How can a binder grip a surface where a glutamate-rich helix lies beside a β-strand? Carboxylates are costly to strip of water, and backbone groups accept only well-aligned partners. This is the problem posed by a site on a BON domain-containing protein from Streptosporangiales, and the binder is a nanobody.

Target sequence, possibly one domain of the protein: MDIWDPPHYVAARVQRAIAEDERTNELGIKVDIRGDQLFLRGQVCEEDQRERVAEVAAEAAPGLVVHNEVICVAVGEPGEEELL

Starting nanobody: EVQLVESGGGVVQPGGSLRLSCAASGFTISSSAMYWYRQAAGIERELIAYILITSTTRYVDSVKGRFTISRDNSENTMYLQMNSLRAEDTGLYYCARLPPGRYSVSPPPSVLEHWGQGTLVTVSS

Predicted complex (target, then binder):
């Protein structure tokens, strides 16, 4: 097994780990690797989900530092519009 | 300013126990991944345990079952309970953190931005 992986293979491994974990498997998270750093982007409904995605990514990519840029957005209530 | 202060080290016989403390200031300890490292004379610091923001804990095999990491958010302090101590556990113990929003299961020491001064643990017969 090749112990050195190109960044896109590592990103795919992390994406798969996120997709397979029961707490994160429904989330649309993007993974971007730059050097020895891994960036997570996307939106989740709860802070616990945000933190769990980062944990799963760190476990799937030992040796990289995960930057959790996933944002937690509250689910909007019916009948209200958010402008910005 | 962020500071970490380790304490609780000392001299203990093999099989003994110690509890180390890592008092944090300048940040809320639960908002960062926190790590314990140790350094024996003449070798590089080695990761021994960590606690993530999710409260997930992990240990290297050599201490698993003997050491327990925890934190007390009301005291802003992380702890390392060390039981069944052995001679090879002798060393200088450090706590460290990654800044908020960063995670790693095996961070190189160079990416850890805040370290304490260390507390010495000596296990001798």
């Amino acid at each position: 097994m090749d112990i050195w992986d190109p960044p896109h293979y590592v990103a795919a491994r992390v994406q798969r780990a996120i997709a397979e974990d029961e707490r994160t498997n429904e989330l649309g998270i993007k993974v971007d690797i730059r050097g020895d750093q891994l960036f997570l982007r996307g939106q989740v409904c709860e802070e616990d989900q945000r933190e769990r995605v980062a944990e799963v990514a760190a476990e799937a990519a030992p040796g990289l530092v995960v930057h959790n840029e996933v944002i937690c957005v509250a689910v909007g209530e019916p009948g209200e519009e958010e402008l910005l | 300013e962020v500071q970490l202060v380790e304490s609780g080290g000392g001299v203990v016989q093999p099989g003994g126990s110690l509890r180390l403390s890592c008092a944090a200031s300048g940040f809320t300890i639960s908002s960062s991944a926190m790590y314990w490292y140790r350094q024996a004379a003449g070798i590089e610091r080695e990761l021994i345990a960590y606690i993530l923001i999710t409260s997930t804990t992990r240990y290297v095999d050599s201490v698993k079952g003997r050491f327990t990491i925890s934190r007390d958010n009301s005291e802003n302090t992380m702890y390392l309970q060390m039981n069944s101590l052995r001679a090879e556990d002798t060393g200088l113990y450090y706590c460290a953190r990654l800044p908020p929003g960063r995670y790693s299961v095996s961070p190189p020491p160079s990416v850890l931005e805040h370290w304490g001064q260390g507390t010495l643990v000596t296990v001798s017969s």

All structures and outcomes here are computed, and none has been confirmed by experiment. Numbering runs sequentially along each chain, with no antibody scheme. Residues belong to the nanobody unless marked as the target's.

## Trial 1

The starting design has no reliable placement on the target, so its contacts are unknown. What follows from Thr54His in CDR2 with Tyr103Leu and Ser106Ile in CDR3?

Prediction: The calculation disfavors this set, and the starting design stays. Placement remains uncertain, so contacts offer no explanation.

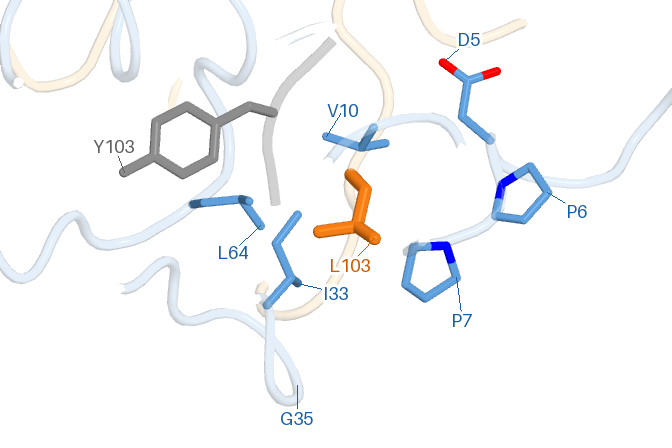
Tyr103Leu near target Pro6, Val10 and Ile33, with the old binder overlaid on the new pose (old side chain gray, new orange, target blue). Here and below, any dashes link polar atoms that lie close in one sampled model; the discussion ignores those that don't recur across predictions.

## Trial 2

Leu52 in CDR2 likewise has no assignable contacts. What does Leu52Phe do?

Prediction: It is predicted to strengthen binding greatly, giving the best design so far. The nanobody now takes a definite position, with Phe52 against Glu55 and Ala58 of the target helix. A broad ring probably suits the shallow patch formed by alanine's methyl group and glutamate's methylenes.

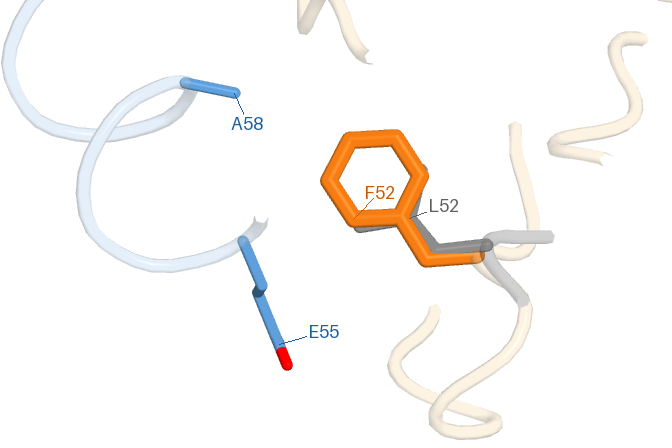
Leu52Phe with target Glu55 and Ala58.

## Trial 3

Thr54 touches target Glu51 and Arg52 and hydrogen-bonds to target Glu55. Arg102, Tyr103 and Ser104 line the target from Leu64 to Asn68. How do Thr54Asp, Arg102Phe, Tyr103Lys and Ser104Val fare together?

Prediction: The variant is far less likely to bind, by the model. No dependable pose remains. Aspartate among glutamates and loss of the tyrosine ring are both plausible causes.

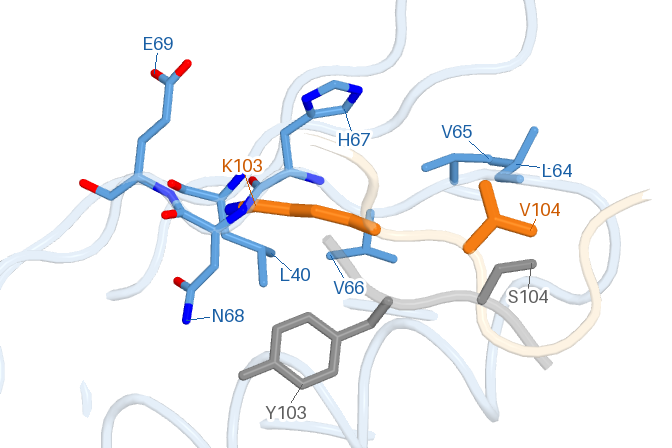
Tyr103Lys and Ser104Val, overlaid on the earlier pose, beside target Leu64 through Glu69.

## Trial 4

Arg102 rests against target His67. What happens with Arg102Ser?

Prediction: Predicted binding is about the same, and arginine stays. Ser102 hydrogen-bonds to target His67, perhaps making up for the lost packing.

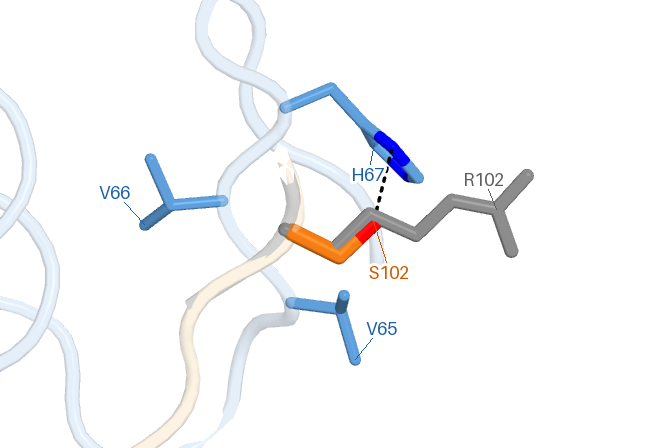
Arg102Ser with target Val65, Val66 and His67.

## Trial 5

Gly101 shares a backbone hydrogen bond with target Asn68, Arg102 meets target His67, and Val111 grazes target Val65. What comes of Gly101Leu, Arg102His and Val111Asp?

Prediction: They are predicted to diminish binding sharply. The backbone bond survives, Asp111 still grazes target Val65, and His102 touches that valine while hydrogen-bonding to target His67, but the pose shifts. The contacts do not explain the loss; leucine may strain the loop, or aspartate may sit poorly near valine.

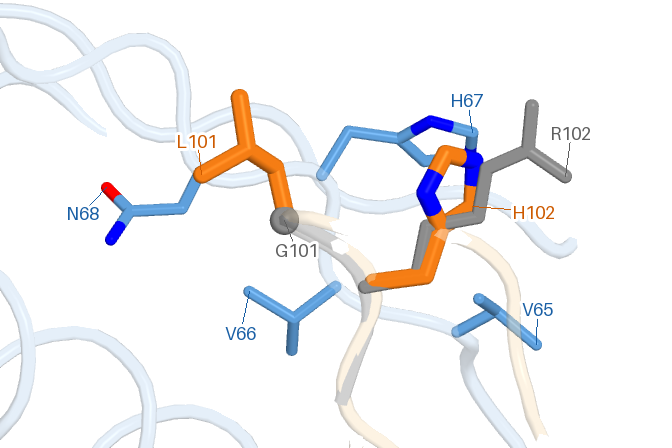
Arg102His and Gly101Leu along target Val65 through Asn68.

## Trial 6

Tyr103 lies against target Ala54 and Asn68, hydrogen-bonds to target Glu51, and pairs its backbone with that of target Val66. What is the effect of Tyr103Asp alone?

Prediction: This design is predicted to bind far worse. It cannot be placed reliably. The ring likely fills the space between helix and strand, whereas aspartate would leave a gap and bring negative charge toward target Glu51.

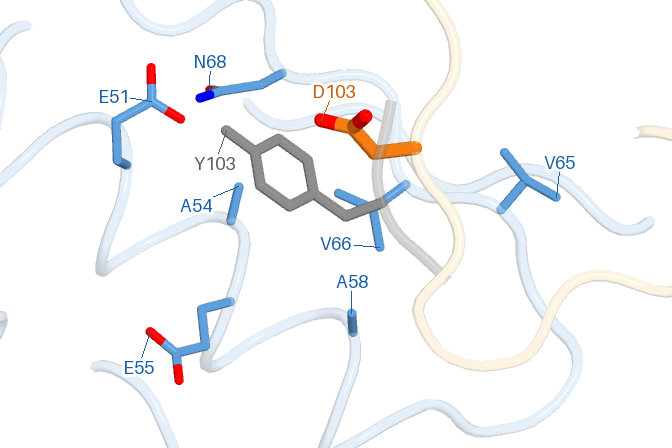
Tyr103Asp, overlaid on the earlier pose, among target Glu51, Ala54, Val66 and Asn68.

## Trial 7

Val105 contacts target Ala58, Glu59 and Pro62. How does Val105Thr compare?

Prediction: The calculation has no real preference, so valine remains. Thr105 keeps target Ala58 and Glu59 but loses the proline. Its similar branched shape probably serves equally well.

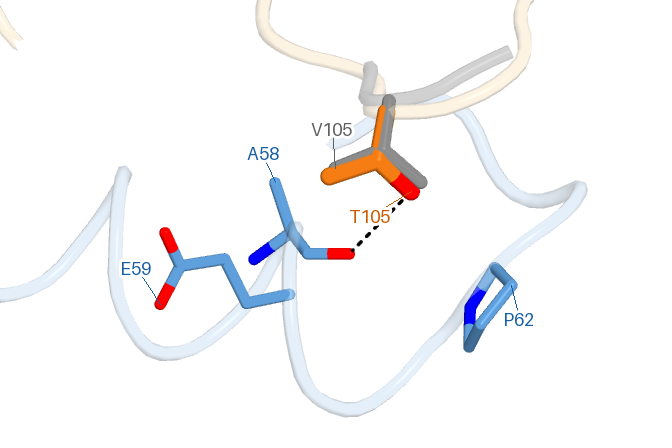
Val105Thr with target Ala58, Glu59 and Pro62.

## Trial 8

Thr56 hydrogen-bonds to target Glu55, Leu98 has no consistent partner, Arg102 meets target His67, and Ser106 skims target Pro62 and Gly63. What do Thr56Gly, Leu98Gly, Arg102Gln and Ser106Gly do?

Prediction: The set is strongly disfavored by the calculation. The pose becomes uncertain, possibly because the glycines loosen the loops and remove the Thr56 hydroxyl.

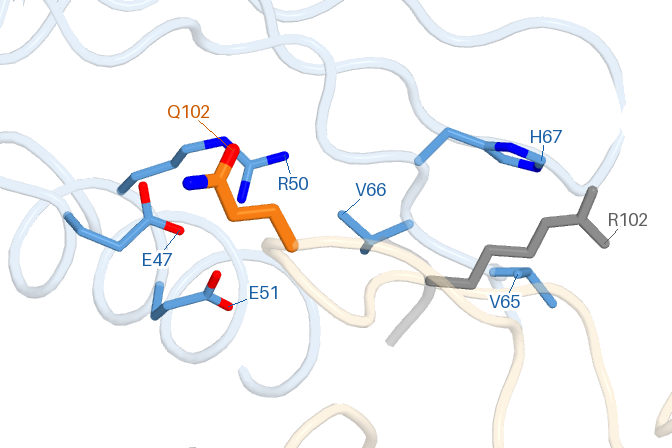
Arg102Gln, overlaid on the earlier pose, near target Glu51, Val65 and His67.

## Trial 9

Phe52 covers target Glu55 and Ala58, while Gly101 and Tyr103 pair with the target strand. What results from Phe52Asn, Gly101Met and Tyr103Ile?

Prediction: Binding is predicted to weaken greatly. The model finds no settled arrangement. Losing both rings is a likely cause, given trials 2 and 6, though methionine may contribute.

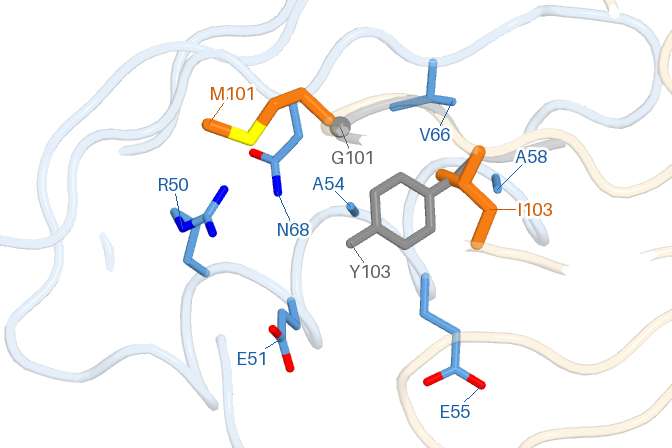
Tyr103Ile and Gly101Met with target Glu51, Ala54, Val66 and Asn68.

## Trial 10

Ile53 touches target Glu51, Arg58 forms a salt bridge with target Glu59, and Arg102 meets target His67. How do Ile53Pro, Arg58Thr and Arg102Leu fare?

Prediction: They are predicted to boost binding, and all are carried forward. Leu102 contacts both Val65 and His67 of the target. However, Pro53 only brushes target Glu51, Tyr103 loses its hydrogen bond to that residue, and the salt bridge disappears. Nonpolar packing or a proline-stiffened loop may outweigh these losses, but no single replacement can be credited.

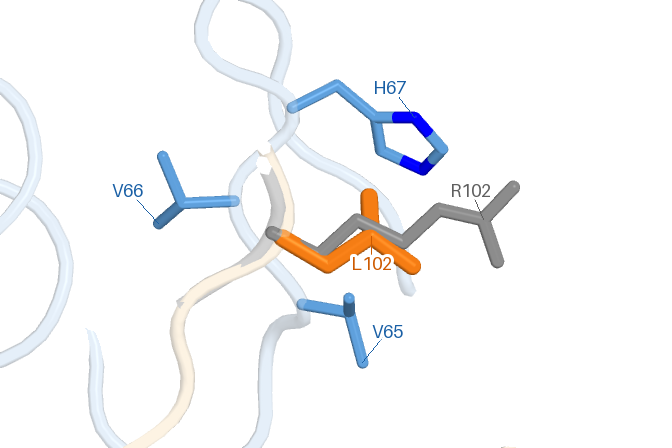
Arg102Leu with target Val65, Val66 and His67.

## Trial 11

Phe52 and Thr56 engage target Glu55, while Gly101 and Tyr103 bond to the target strand's backbone. What follows from Phe52Tyr, Thr56Val, Gly101His and Tyr103Asp?

Prediction: By the model, binding becomes far less likely. No trustworthy pose emerges. Tyr103Asp could suffice, as in trial 6, so little can be inferred about the others.

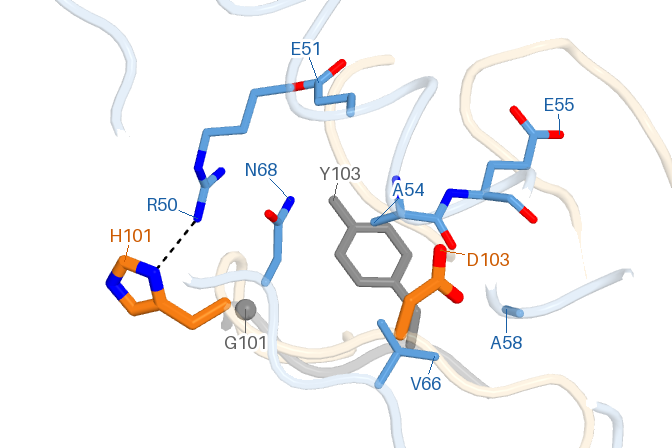
Tyr103Asp and Gly101His with target Glu51, Ala54, Val66 and Asn68.

## Trial 12

Ser31 in CDR1 has no regular partner. Thr54 contacts target Glu51 and Glu55, Val105 meets target Ala58, Glu59 and Pro62, and Val111 touches target Val65. What do Ser31Lys, Thr54Ala, Val105Thr and Val111Leu do?

Prediction: The variant is predicted to bind better and becomes the best design so far. The backbones of Ala54 and Thr56 hydrogen-bond to target Glu55, and new hydrogen bonds join Tyr50 to target Glu59 and Thr56 to target Arg52. Thr105 touches target Glu59, Leu111 keeps target Val65, and Lys31 makes no lasting contact. CDR2 may sit more snugly on the helix, though which replacement is responsible is unresolved.

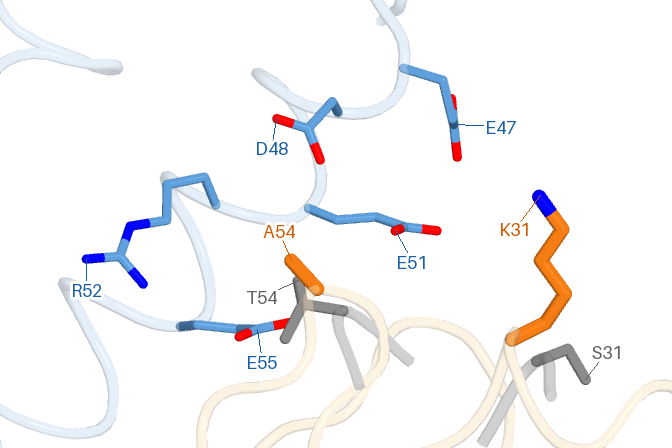
Thr54Ala and Ser31Lys with target Asp48, Glu51, Arg52 and Glu55.

## Trial 13

Gly101 bonds to target Asn68, Tyr103 spans the target's helix and strand, and Pro108 rests on target Val65. What happens with Gly101Ile, Tyr103Gln and Pro108Phe?

Prediction: The calculation heavily disfavors them. The nanobody loses its defined position, plausibly for lack of the Tyr103 ring, although added bulk at 101 or 108 could also interfere.

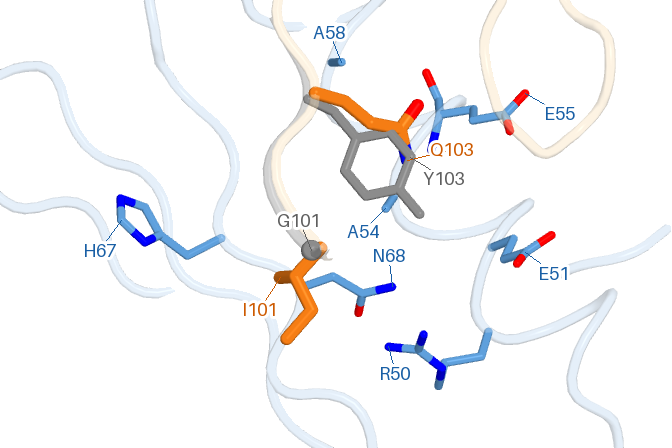
Tyr103Gln and Gly101Ile, overlaid on the earlier pose, near target Ala54, Glu55 and Asn68.

## Trial 14

Thr57 makes no persistent contact with the target. What does Thr57Ile do?

Prediction: Binding is about as likely as before, by the model, and threonine stays. Isoleucine also finds no partner, which probably explains the indifference.

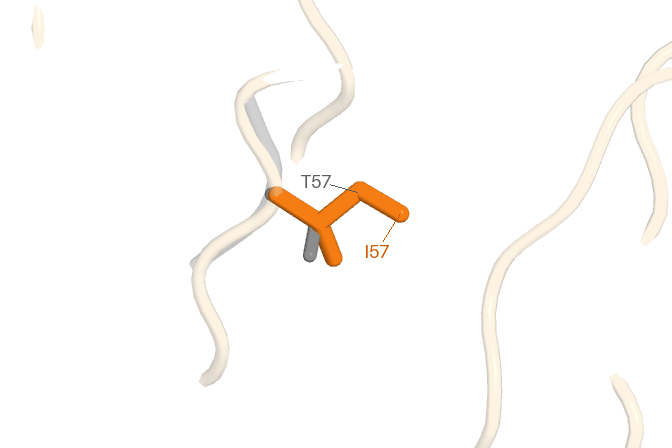
Thr57Ile, with no target residue near enough to draw.

## Trial 15

Ser55 lightly brushes target Glu55. How does Ser55Gly compare?

Prediction: Predicted binding hardly changes, so serine is retained. Gly55 makes the same glancing contact, while Thr56 loses its hydrogen bond to target Arg52, suggesting that this bond adds little.

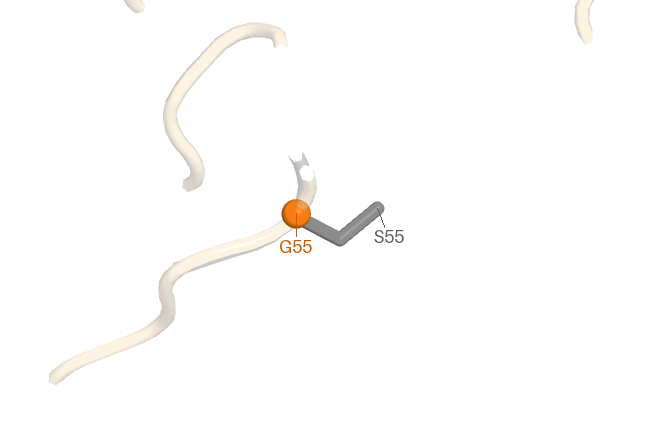
Ser55Gly, with no target residue within drawing range.

## Trial 16

Thr58 just reaches target Glu59. What is the effect of Thr58Gly?

Prediction: It is neither favored nor disfavored by the calculation and is not adopted. The faint contact goes, and Ser104 gains a hydrogen bond to the backbone of target Leu64. Position 58 appears peripheral.

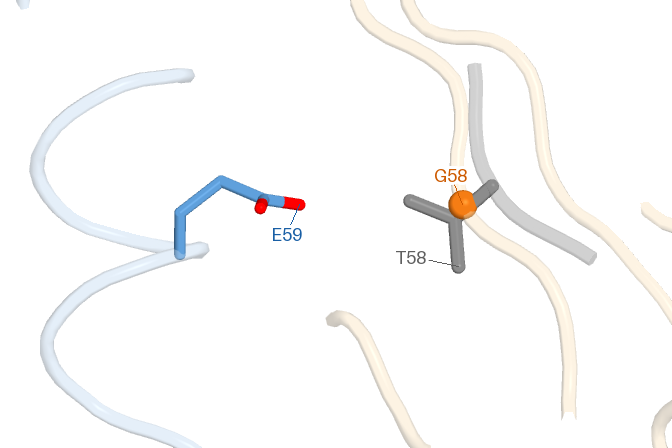
Thr58Gly with target Glu59.

## Trial 17

The Ala54 backbone bonds to target Glu55, Tyr103 lies against target Ala54, Glu55 and Asn68, and Pro108 meets target Val65. What comes of Ala54Ile, Tyr103Phe and Pro108Tyr?

Prediction: These replacements are predicted to diminish binding. Ile54 keeps the backbone bond and spreads over target Asp48, Glu51, Arg52 and Glu55. Phe103 still pairs with target Val66 but loses target Asn68, and neither Tyr108 nor Ser104 holds target Val65. Losses along the strand may outweigh the added helix contact.

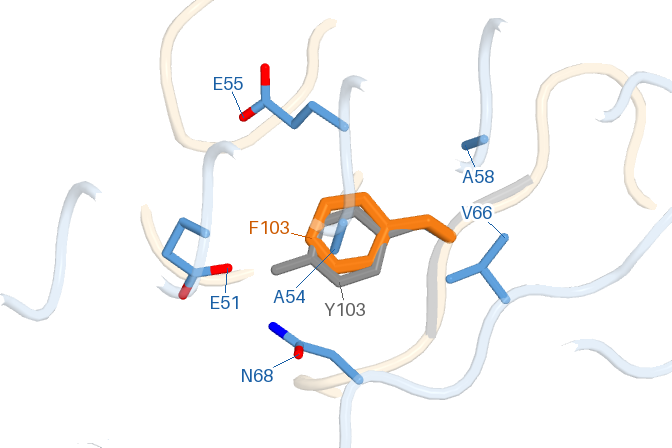
Tyr103Phe with target Ala54, Glu55, Val66 and Asn68.

## Trial 18

Phe52 covers target Glu55 and Ala58, Thr56 hydrogen-bonds to target Arg52 and Glu55, Tyr103 pairs with target Val66, and Ser104 touches target Val65. How do Phe52Asn, Thr56Arg, Tyr103Ile and Ser104Tyr fare?

Prediction: The variant is predicted to bind much worse. Its placement is unreliable, probably because both rings and the Thr56 hydroxyl disappear together.

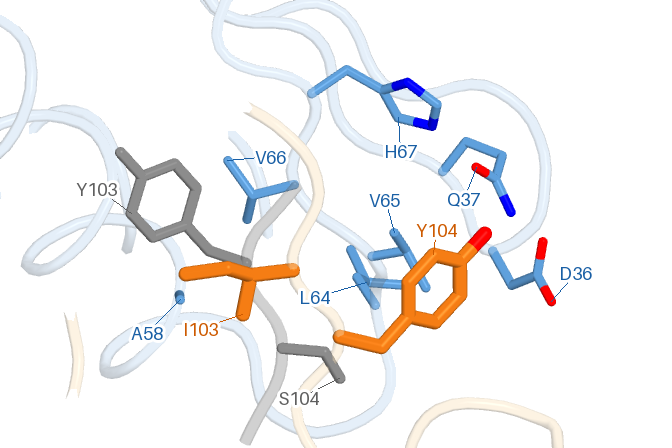
Tyr103Ile and Ser104Tyr, overlaid on the earlier pose, near target Ala58 and Leu64 through His67.

## What the target wants

The best design overall comes from trial 12 and is predicted to bind far better than the start. It carries Ser31Lys, Leu52Phe, Ile53Pro, Thr54Ala, Arg58Thr, Arg102Leu, Val105Thr and Val111Leu.

Final nanobody: EVQLVESGGGVVQPGGSLRLSCAASGFTISKSAMYWYRQAAGIERELIAYIFPASTTTYVDSVKGRFTISRDNSENTMYLQMNSLRAEDTGLYYCARLPPGLYSTSPPPSLLEHWGQGTLVTVSS

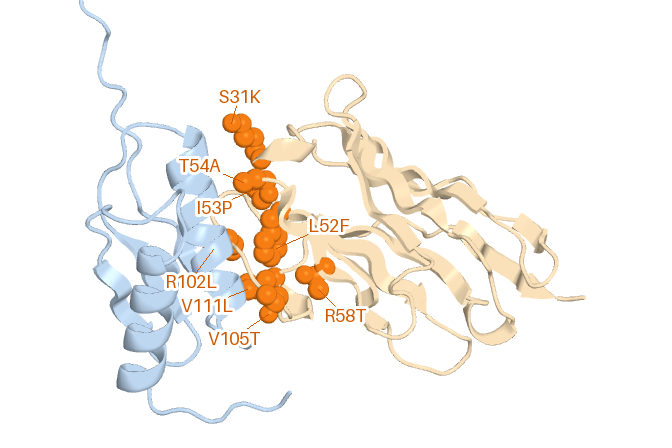
The final complex, with the target pale blue, the nanobody pale orange, and side chains that differ from the start as orange spheres.

The predictions favor aromatic anchors: Phe52 on target Glu55 and Ala58, and Tyr103 between helix and strand. These have the clearest support, since a lone replacement at either position has a large effect.

On the acidic helix, the favored design offers neutral hydrogen-bonding groups from Tyr50, Thr56 and the Ala54 backbone, and does without the Arg58 salt bridge. Along the strand, Gly101 and Tyr103 pair backbones with target Asn68 and Val66, Leu102 covers target His67, and Ser104, Pro108 and Leu111 gather around target Val65. Positions 55, 57, 58, 102 and 105 each tolerate the single replacement tried.

The predictions argue against aspartate at 103 and, more tentatively, any loss of the ring at 52 or 103. Enlarging Gly101 or Pro108 and replacing Thr56 also call for caution, although these changes occur only within disfavored combinations, so their individual costs are unknown.